The target was a DUF922 domain-containing protein: MNKIFYIFLLTLMTTAASAQAQVVNTKAFIEWNPFYSLKWDDFQGKPGEDAAGDAGTSVAIQAKPYMVGKKVQYDVHVLFNKEKSWSRDQSPQLLAHEQLHFDLAEVFARRIRKKIQELEEQNVNEVKAYNKAIQALLEESNEADRQYDMETLHGALDKKQEMWRTKIKEELQQLSAYKKSKRVITAG

The starting design was a 64-residue minibinder: MLINIKEFKIGGYDVYASWLPDENGEEYIVYLTIQKGDKVAAAELTFENEEQAKAFIKELERLS

A model of the two together, with the target as the first chain:
Amino acid sequence: MNKIFYIFLLTLMTTAASAQAQVVNTKAFIEWNPFYSLKWDDFQGKPGEDAAGDAGTSVAIQAKPYMVGKKVQYDVHVLFNKEKSWSRDQSPQLLAHEQLHFDLAEVFARRIRKKIQELEEQNVNEVKAYNKAIQALLEESNEADRQYDMETLHGALDKKQEMWRTKIKEELQQLSAYKKSKRVITAG
Amino acid sequence: MLINIKEFKIGGYDVYASWLPDENGEEYIVYLTIQKGDKVAAAELTFENEEQAKAFIKELERLS
């Protein structure tokens, strides 16, 4: 292998590493990305009247429908809402707790993508079946999110926090085949 | 932290709607999936604000 080819490979690897820092980050939202960690500056909202805890994370799981030929397909997004997320205390430990809300939403987004793929492989054409499956997983995500806060006492219980962090990390790895694809849209 | 998919039945069509603000938080988008038999469509409707988008959703509910 000559020196020019070797230099080309090193440049490509360096460029790819720099590109890993790119995140969809708009005025309203940050889309979940394995290369971006939330920062307290992303929490731009104020707590509601009855807000518990020292921070709150507002995340949406959106199953965006689109047409491919005569069929509906779904592009599933996990969106952190800057204006509806807030903090009273900005410790690194609390930030790690809030990050796991975002990661937990991605677990369920991957489960939704998996379920959509299963329905497609079964040649299911009824939009009702897709929407019913998506809604059930959204309800499960809300319950899991509530249990996470309840079991960790909003991040105050270090052992419970670590158990959840490990569980979420393992679930993301098990569902790695269902992370968002950059090539989800063809001519609709 | 909730995305709601609302289901309506309008004139023999199954209609599914969800909504979110756009990427700048200035407009709102209603995402529709509509089906009757083998015919299906998906659409995005843009509204100036959340109030108008919710008013549209309420109208779908009234027609259901």

Every structure and binding outcome that follows was predicted by a model, and none was measured in the lab.

## Trial 1: Leu2Ala

We begin in the binder's opening loop, where Leu2, resting against the target's Asn142, was trimmed to alanine. The variant was predicted to bind about equally well, so the starting design remained the running best. Ala2 only grazed the target's Val59 and Ile61, which suggests that the leucine's contact had been dispensable.

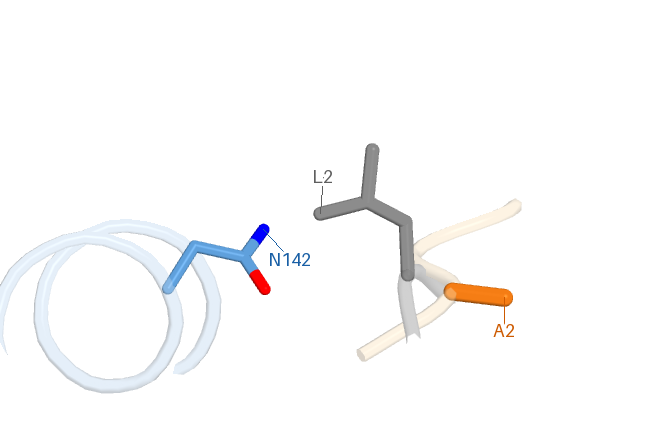
Leu2Ala is shown with the old side chain in gray, the new one in orange and the target's Asn142 in blue. Here and below, any dashes link polar atoms that lie close in one sampled model; only those that persist from model to model count as bonds in the text.

## Trial 2: Val40Asn

On the binder's fourth strand, Val40 lay against the target's Val72. With asparagine there, the design was expected to be a weaker binder, and the edit was dropped. The model could not place this variant with confidence. A polar amide was probably a poor partner for a hydrophobic patch.

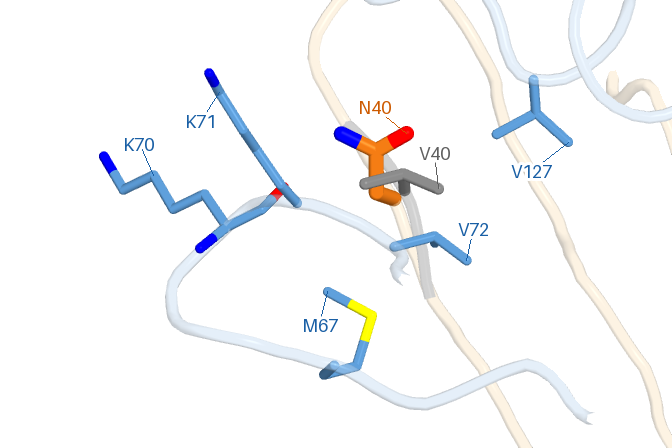
Val40Asn is laid onto the earlier pose, beside the target's Met67, Lys70, Lys71, Val72 and Val127.

## Trial 3: Asp22Ser

Next, serine replaced the binder's Asp22, a loop residue that brushed the target's Ala28 and Phe29. Predicted binding hardly changed, and the running best stood. Ser22 still skimmed Phe29, while the pose shifted and the binder's Glu23 lost its backbone hydrogen bond with the target's Ala28. This loop apparently tolerated some rearrangement.

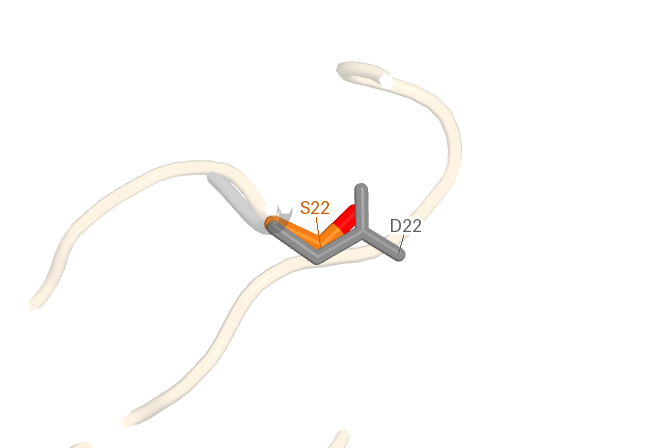
Asp22Ser is shown with the old binder laid onto the new pose and no target residue near enough to draw.

## Trial 4: Leu32Ala

Leu32, on the binder's third strand, made only glancing contact with the target's Pro65. Shortening it to alanine left the design about as likely to bind, by the model, and the edit was not kept. Alanine made the same faint contact, so the larger side chain seemed to add little to the interface.

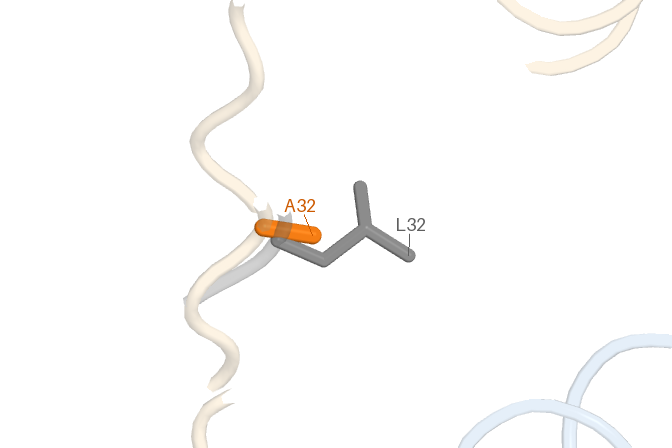
Leu32Ala appears with the old binder laid onto the new pose and no target residue in drawing range.

## Trial 5: Ala42Asp

Back on the fourth strand, the binder's Ala42 nestled against the target's Pro65, Tyr66 and Met67. The aspartate variant was predicted to bind far worse and was discarded. No reliable pose emerged. The likely trouble was the cost of stripping water from a charged group to press it against a largely nonpolar surface.

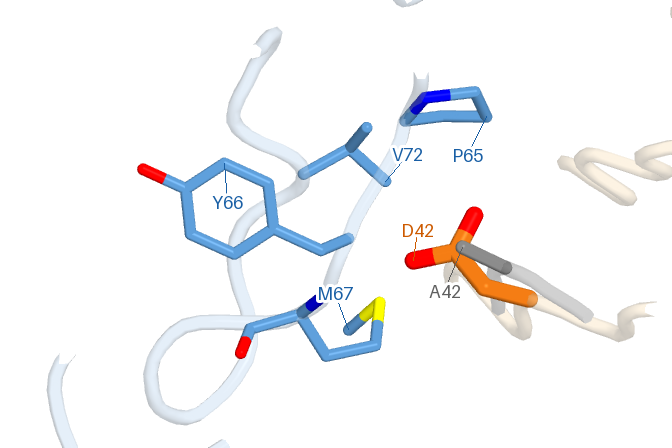
Ala42Asp is laid onto the earlier pose, with the target's Pro65, Tyr66, Met67 and Val72.

## Trial 6: Tyr31Glu/Gln35Arg

Here two residues on the binder's third strand changed together. Tyr31 had lain along the target's Gln62, Lys64 and Pro65, hydrogen bonding to Gln62. Gln35 had touched the target's Val127 and hydrogen bonded to the backbone of Asn125 and Val127.

By the model, the variant was far less likely to bind, and neither edit survived. Its placement was uncertain. Losing the aromatic ring, the amide's hydrogen bonds or both could have been responsible, and this trial could not separate them.

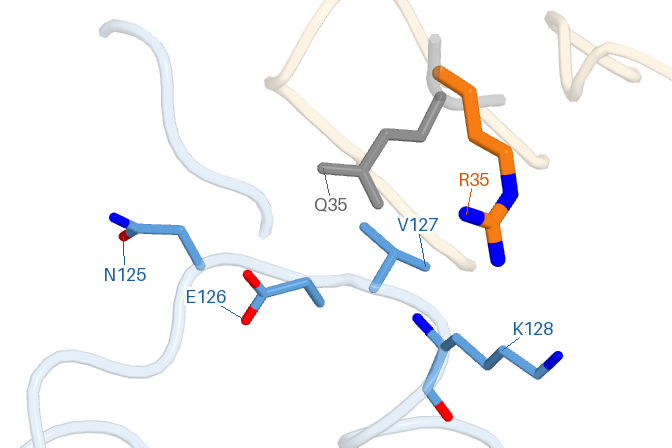
Gln35Arg is laid onto the earlier pose, near the target's Asn125, Glu126, Val127 and Lys128.

## Trial 7: Tyr31Ser

This time the binder's Tyr31 changed alone, giving up the ring that met the target's Gln62, Lys64 and Pro65. The result was expected to be a weaker binder and was set aside. The model settled on no convincing pose. Serine kept a hydroxyl but presumably lacked the reach and surface to cover that stretch.

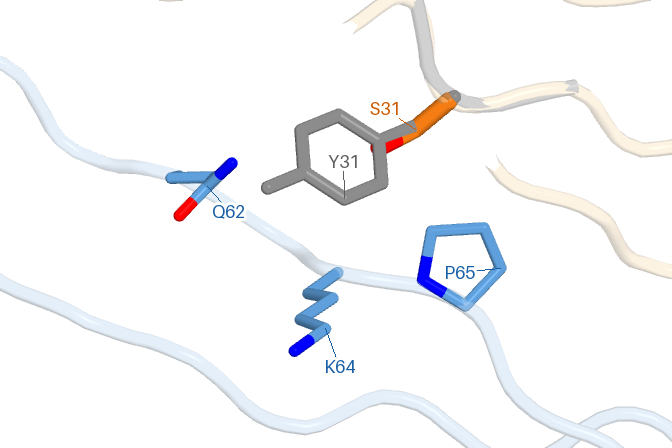
Tyr31Ser is laid onto the earlier pose, facing the target's Gln62, Lys64 and Pro65.

## Trial 8: Tyr16Ala

Another binder tyrosine, Tyr16 on the second strand, leaned on the target's Val127, Lys128 and Asn131. Replacing it with alanine made little difference to predicted binding, and the starting design stayed on. Ala16 just reached Asn131, and in a shifted pose the binder's Ile5 and Thr33 picked up the target's Gln135 and Pro65, respectively. Such gains may have offset the loss.

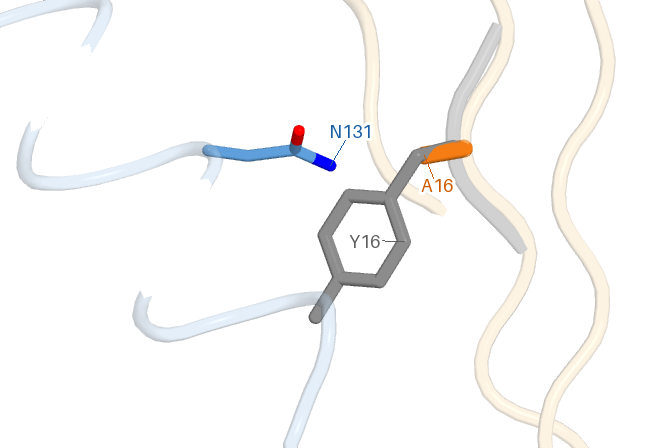
Tyr16Ala is shown near the target's Asn131, with the old binder laid onto the new pose.

## Trial 9: Ile3Val

In the binder's opening loop, Ile3 touched the target's Ala60 and Leu138. The valine version was expected to be a comparable binder and was not adopted. Val3 met the target's Ala60, Ile61 and Gln62, while the binder's Leu2 took over at Leu138. The loop seemed able to redistribute its hydrophobic contacts.

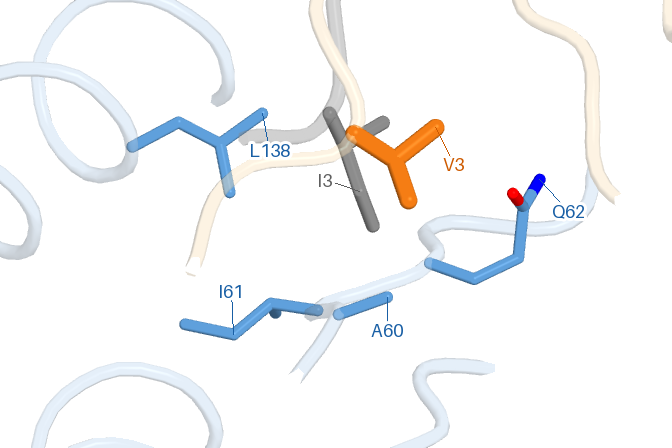
Ile3Val is shown among the target's Ala60, Ile61, Gln62 and Leu138.

## Trial 10: Ala43Val

Ala43, on the binder's fourth strand, had no consistent contact with the target. With valine in its place, the design was predicted to bind better and became the running best. Val43 had no lasting contact either, so the contacts did not explain the gain. One possibility is that valine, which favors strands, steadied the binder's fold.

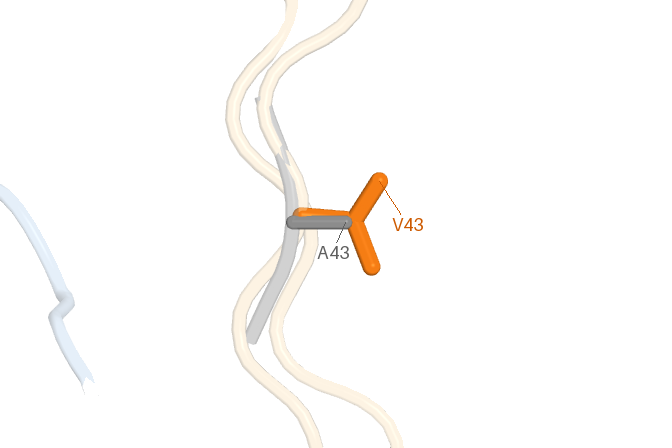
Ala43Val is shown with no target residue close enough to draw.

## Trial 11: Gly11Lys/Ala42Val

On top of Val43 came two binder edits. Gly11 sat in a loop without regular target contact, and Ala42 faced the target's Pro65, Tyr66 and Met67. This design was expected to be a far stronger binder, and both edits were carried forward.

Val42 kept those contacts and added the target's Val72, while Lys11 found no steady partner. The pose shifted, bringing the binder's Leu20 to the target's Lys64 and its Val40 to the target's Met67. Fuller hydrophobic packing at position 42 is a plausible reason, and fits the aspartate result, but neither edit was tested alone.

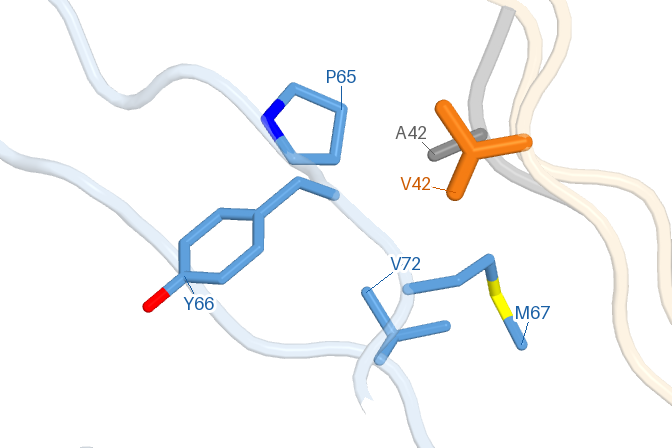
Ala42Val is shown against the target's Pro65, Tyr66, Met67 and Val72.

## Trial 12: Gln35Met

Methionine then replaced the binder's Gln35, which touched the target's Val127 and hydrogen bonded to the backbone there and at Asn125. The model rated this variant far less likely to bind, so glutamine stayed. There was no dependable pose to inspect. Methionine is similar in size but has no amide, which points to the lost hydrogen bonds as the cause.

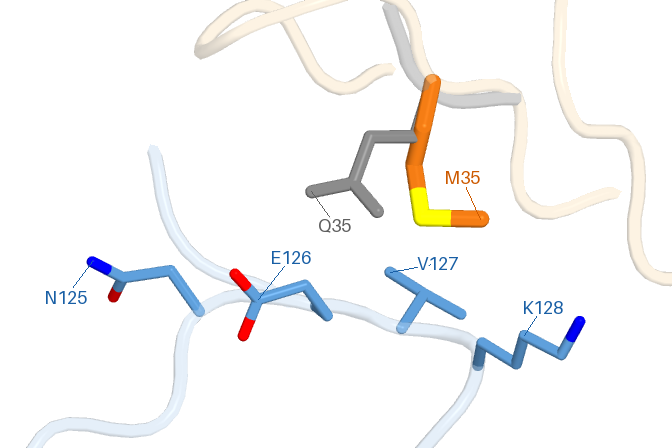
Gln35Met is laid onto the earlier pose, beside the target's Asn125, Glu126, Val127 and Lys128.

## Trial 13: Ile5His/Tyr31Thr

In the running best, Ile5 on the first strand lightly touched the target's helix at Asn131, Ile134, Gln135 and Leu138, and Tyr31 rested on the target's Lys64 and Pro65. With both replaced, the design was predicted to bind far worse, and the pair was rejected.

His5 met Gln135, and Thr31 retained only Pro65. The pose moved, parting the binder's Leu20 and Val42 from the target's Lys64 and Val72, respectively. Losing the ring would fit the serine result, although histidine may have contributed too.

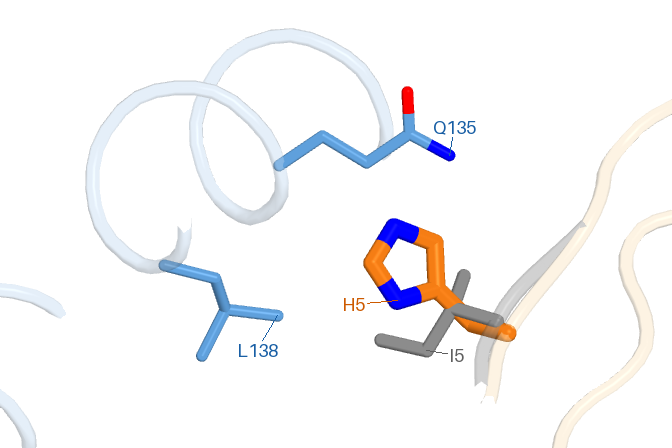
Ile5His is shown near the target's Gln135 and Leu138, with the old binder laid onto the new pose.

## Trial 14: Leu20Phe

On the binder's second strand, Leu20 lay over the target's Gln62 and Lys64. Phenylalanine there made the design more likely to bind, by the model, and it became the running best. Phe20 held both contacts and also reached the target's Ala63. Its broad, flat ring probably covered this strand more fully.

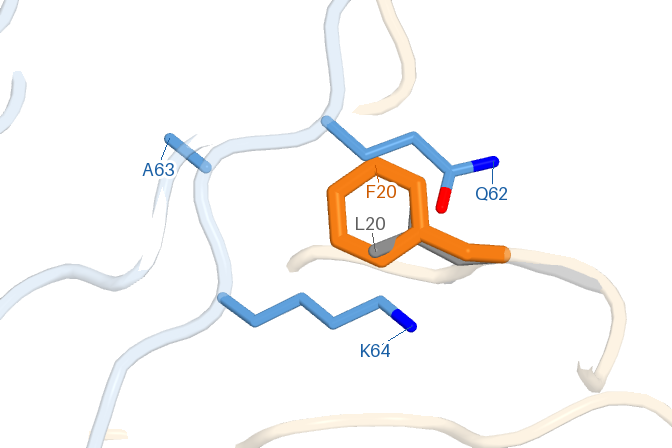
Leu20Phe is shown with the target's Gln62, Ala63 and Lys64.

## Trial 15: Tyr31Phe

This edit removed just the hydroxyl from the binder's Tyr31, which sat against the target's Lys64 and Pro65. The variant was predicted to bind much as before, so tyrosine remained. Phe31 preserved both contacts. The earlier hydrogen bond to the target's Gln62 was already absent, and the ring appeared to be what mattered.

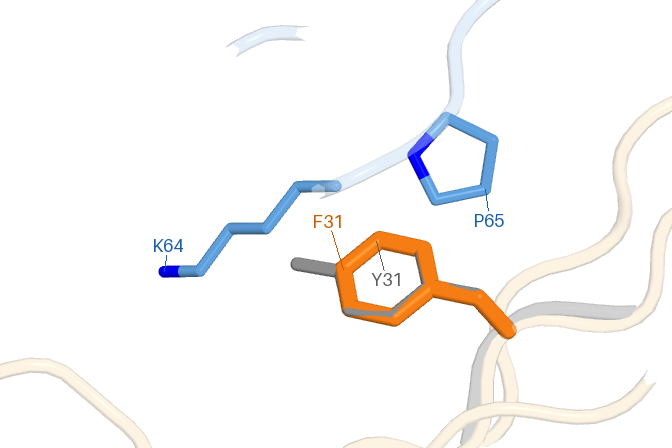
Tyr31Phe is shown beside the target's Lys64 and Pro65.

## The overall best and what the predictions favor

The overall best came from trial 14. It carried Gly11Lys/Leu20Phe/Ala42Val/Ala43Val, had a confidently modelled interface, and was expected to be a far stronger binder than the starting design.

Its sequence was: MLINIKEFKIKGYDVYASWFPDENGEEYIVYLTIQKGDKVAVVELTFENEEQAKAFIKELERLS

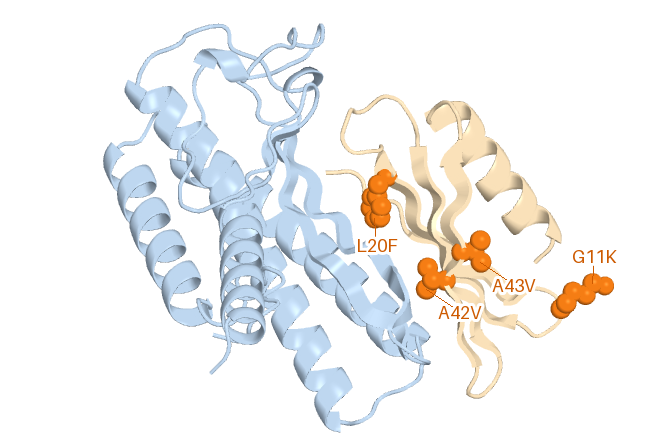
The whole final complex is shown with the target in pale blue, the binder in pale orange and the side chains that differ from the start as orange spheres.

So what does this target want? The predictions favor aromatic rings at binder positions 20 and 31, covering the target's strand from Gln62 to Pro65, with either tyrosine or phenylalanine at 31. They favor compact hydrophobic residues at binder positions 40 and 42, against the target's patch of Pro65, Tyr66, Met67 and Val72, and glutamine at 35 to hydrogen bond with the target's backbone at Asn125 and Val127. Valine at binder position 43 is favored too, perhaps indirectly, while Val42 and Lys11 have support only as a pair.

Binder positions 2, 3, 16, 22 and 32 each tolerated a smaller residue in the starting design. What the predictions advise avoiding is a polar residue such as asparagine at 40, a negative charge at 42, loss of the ring at 31 and loss of the amide at 35.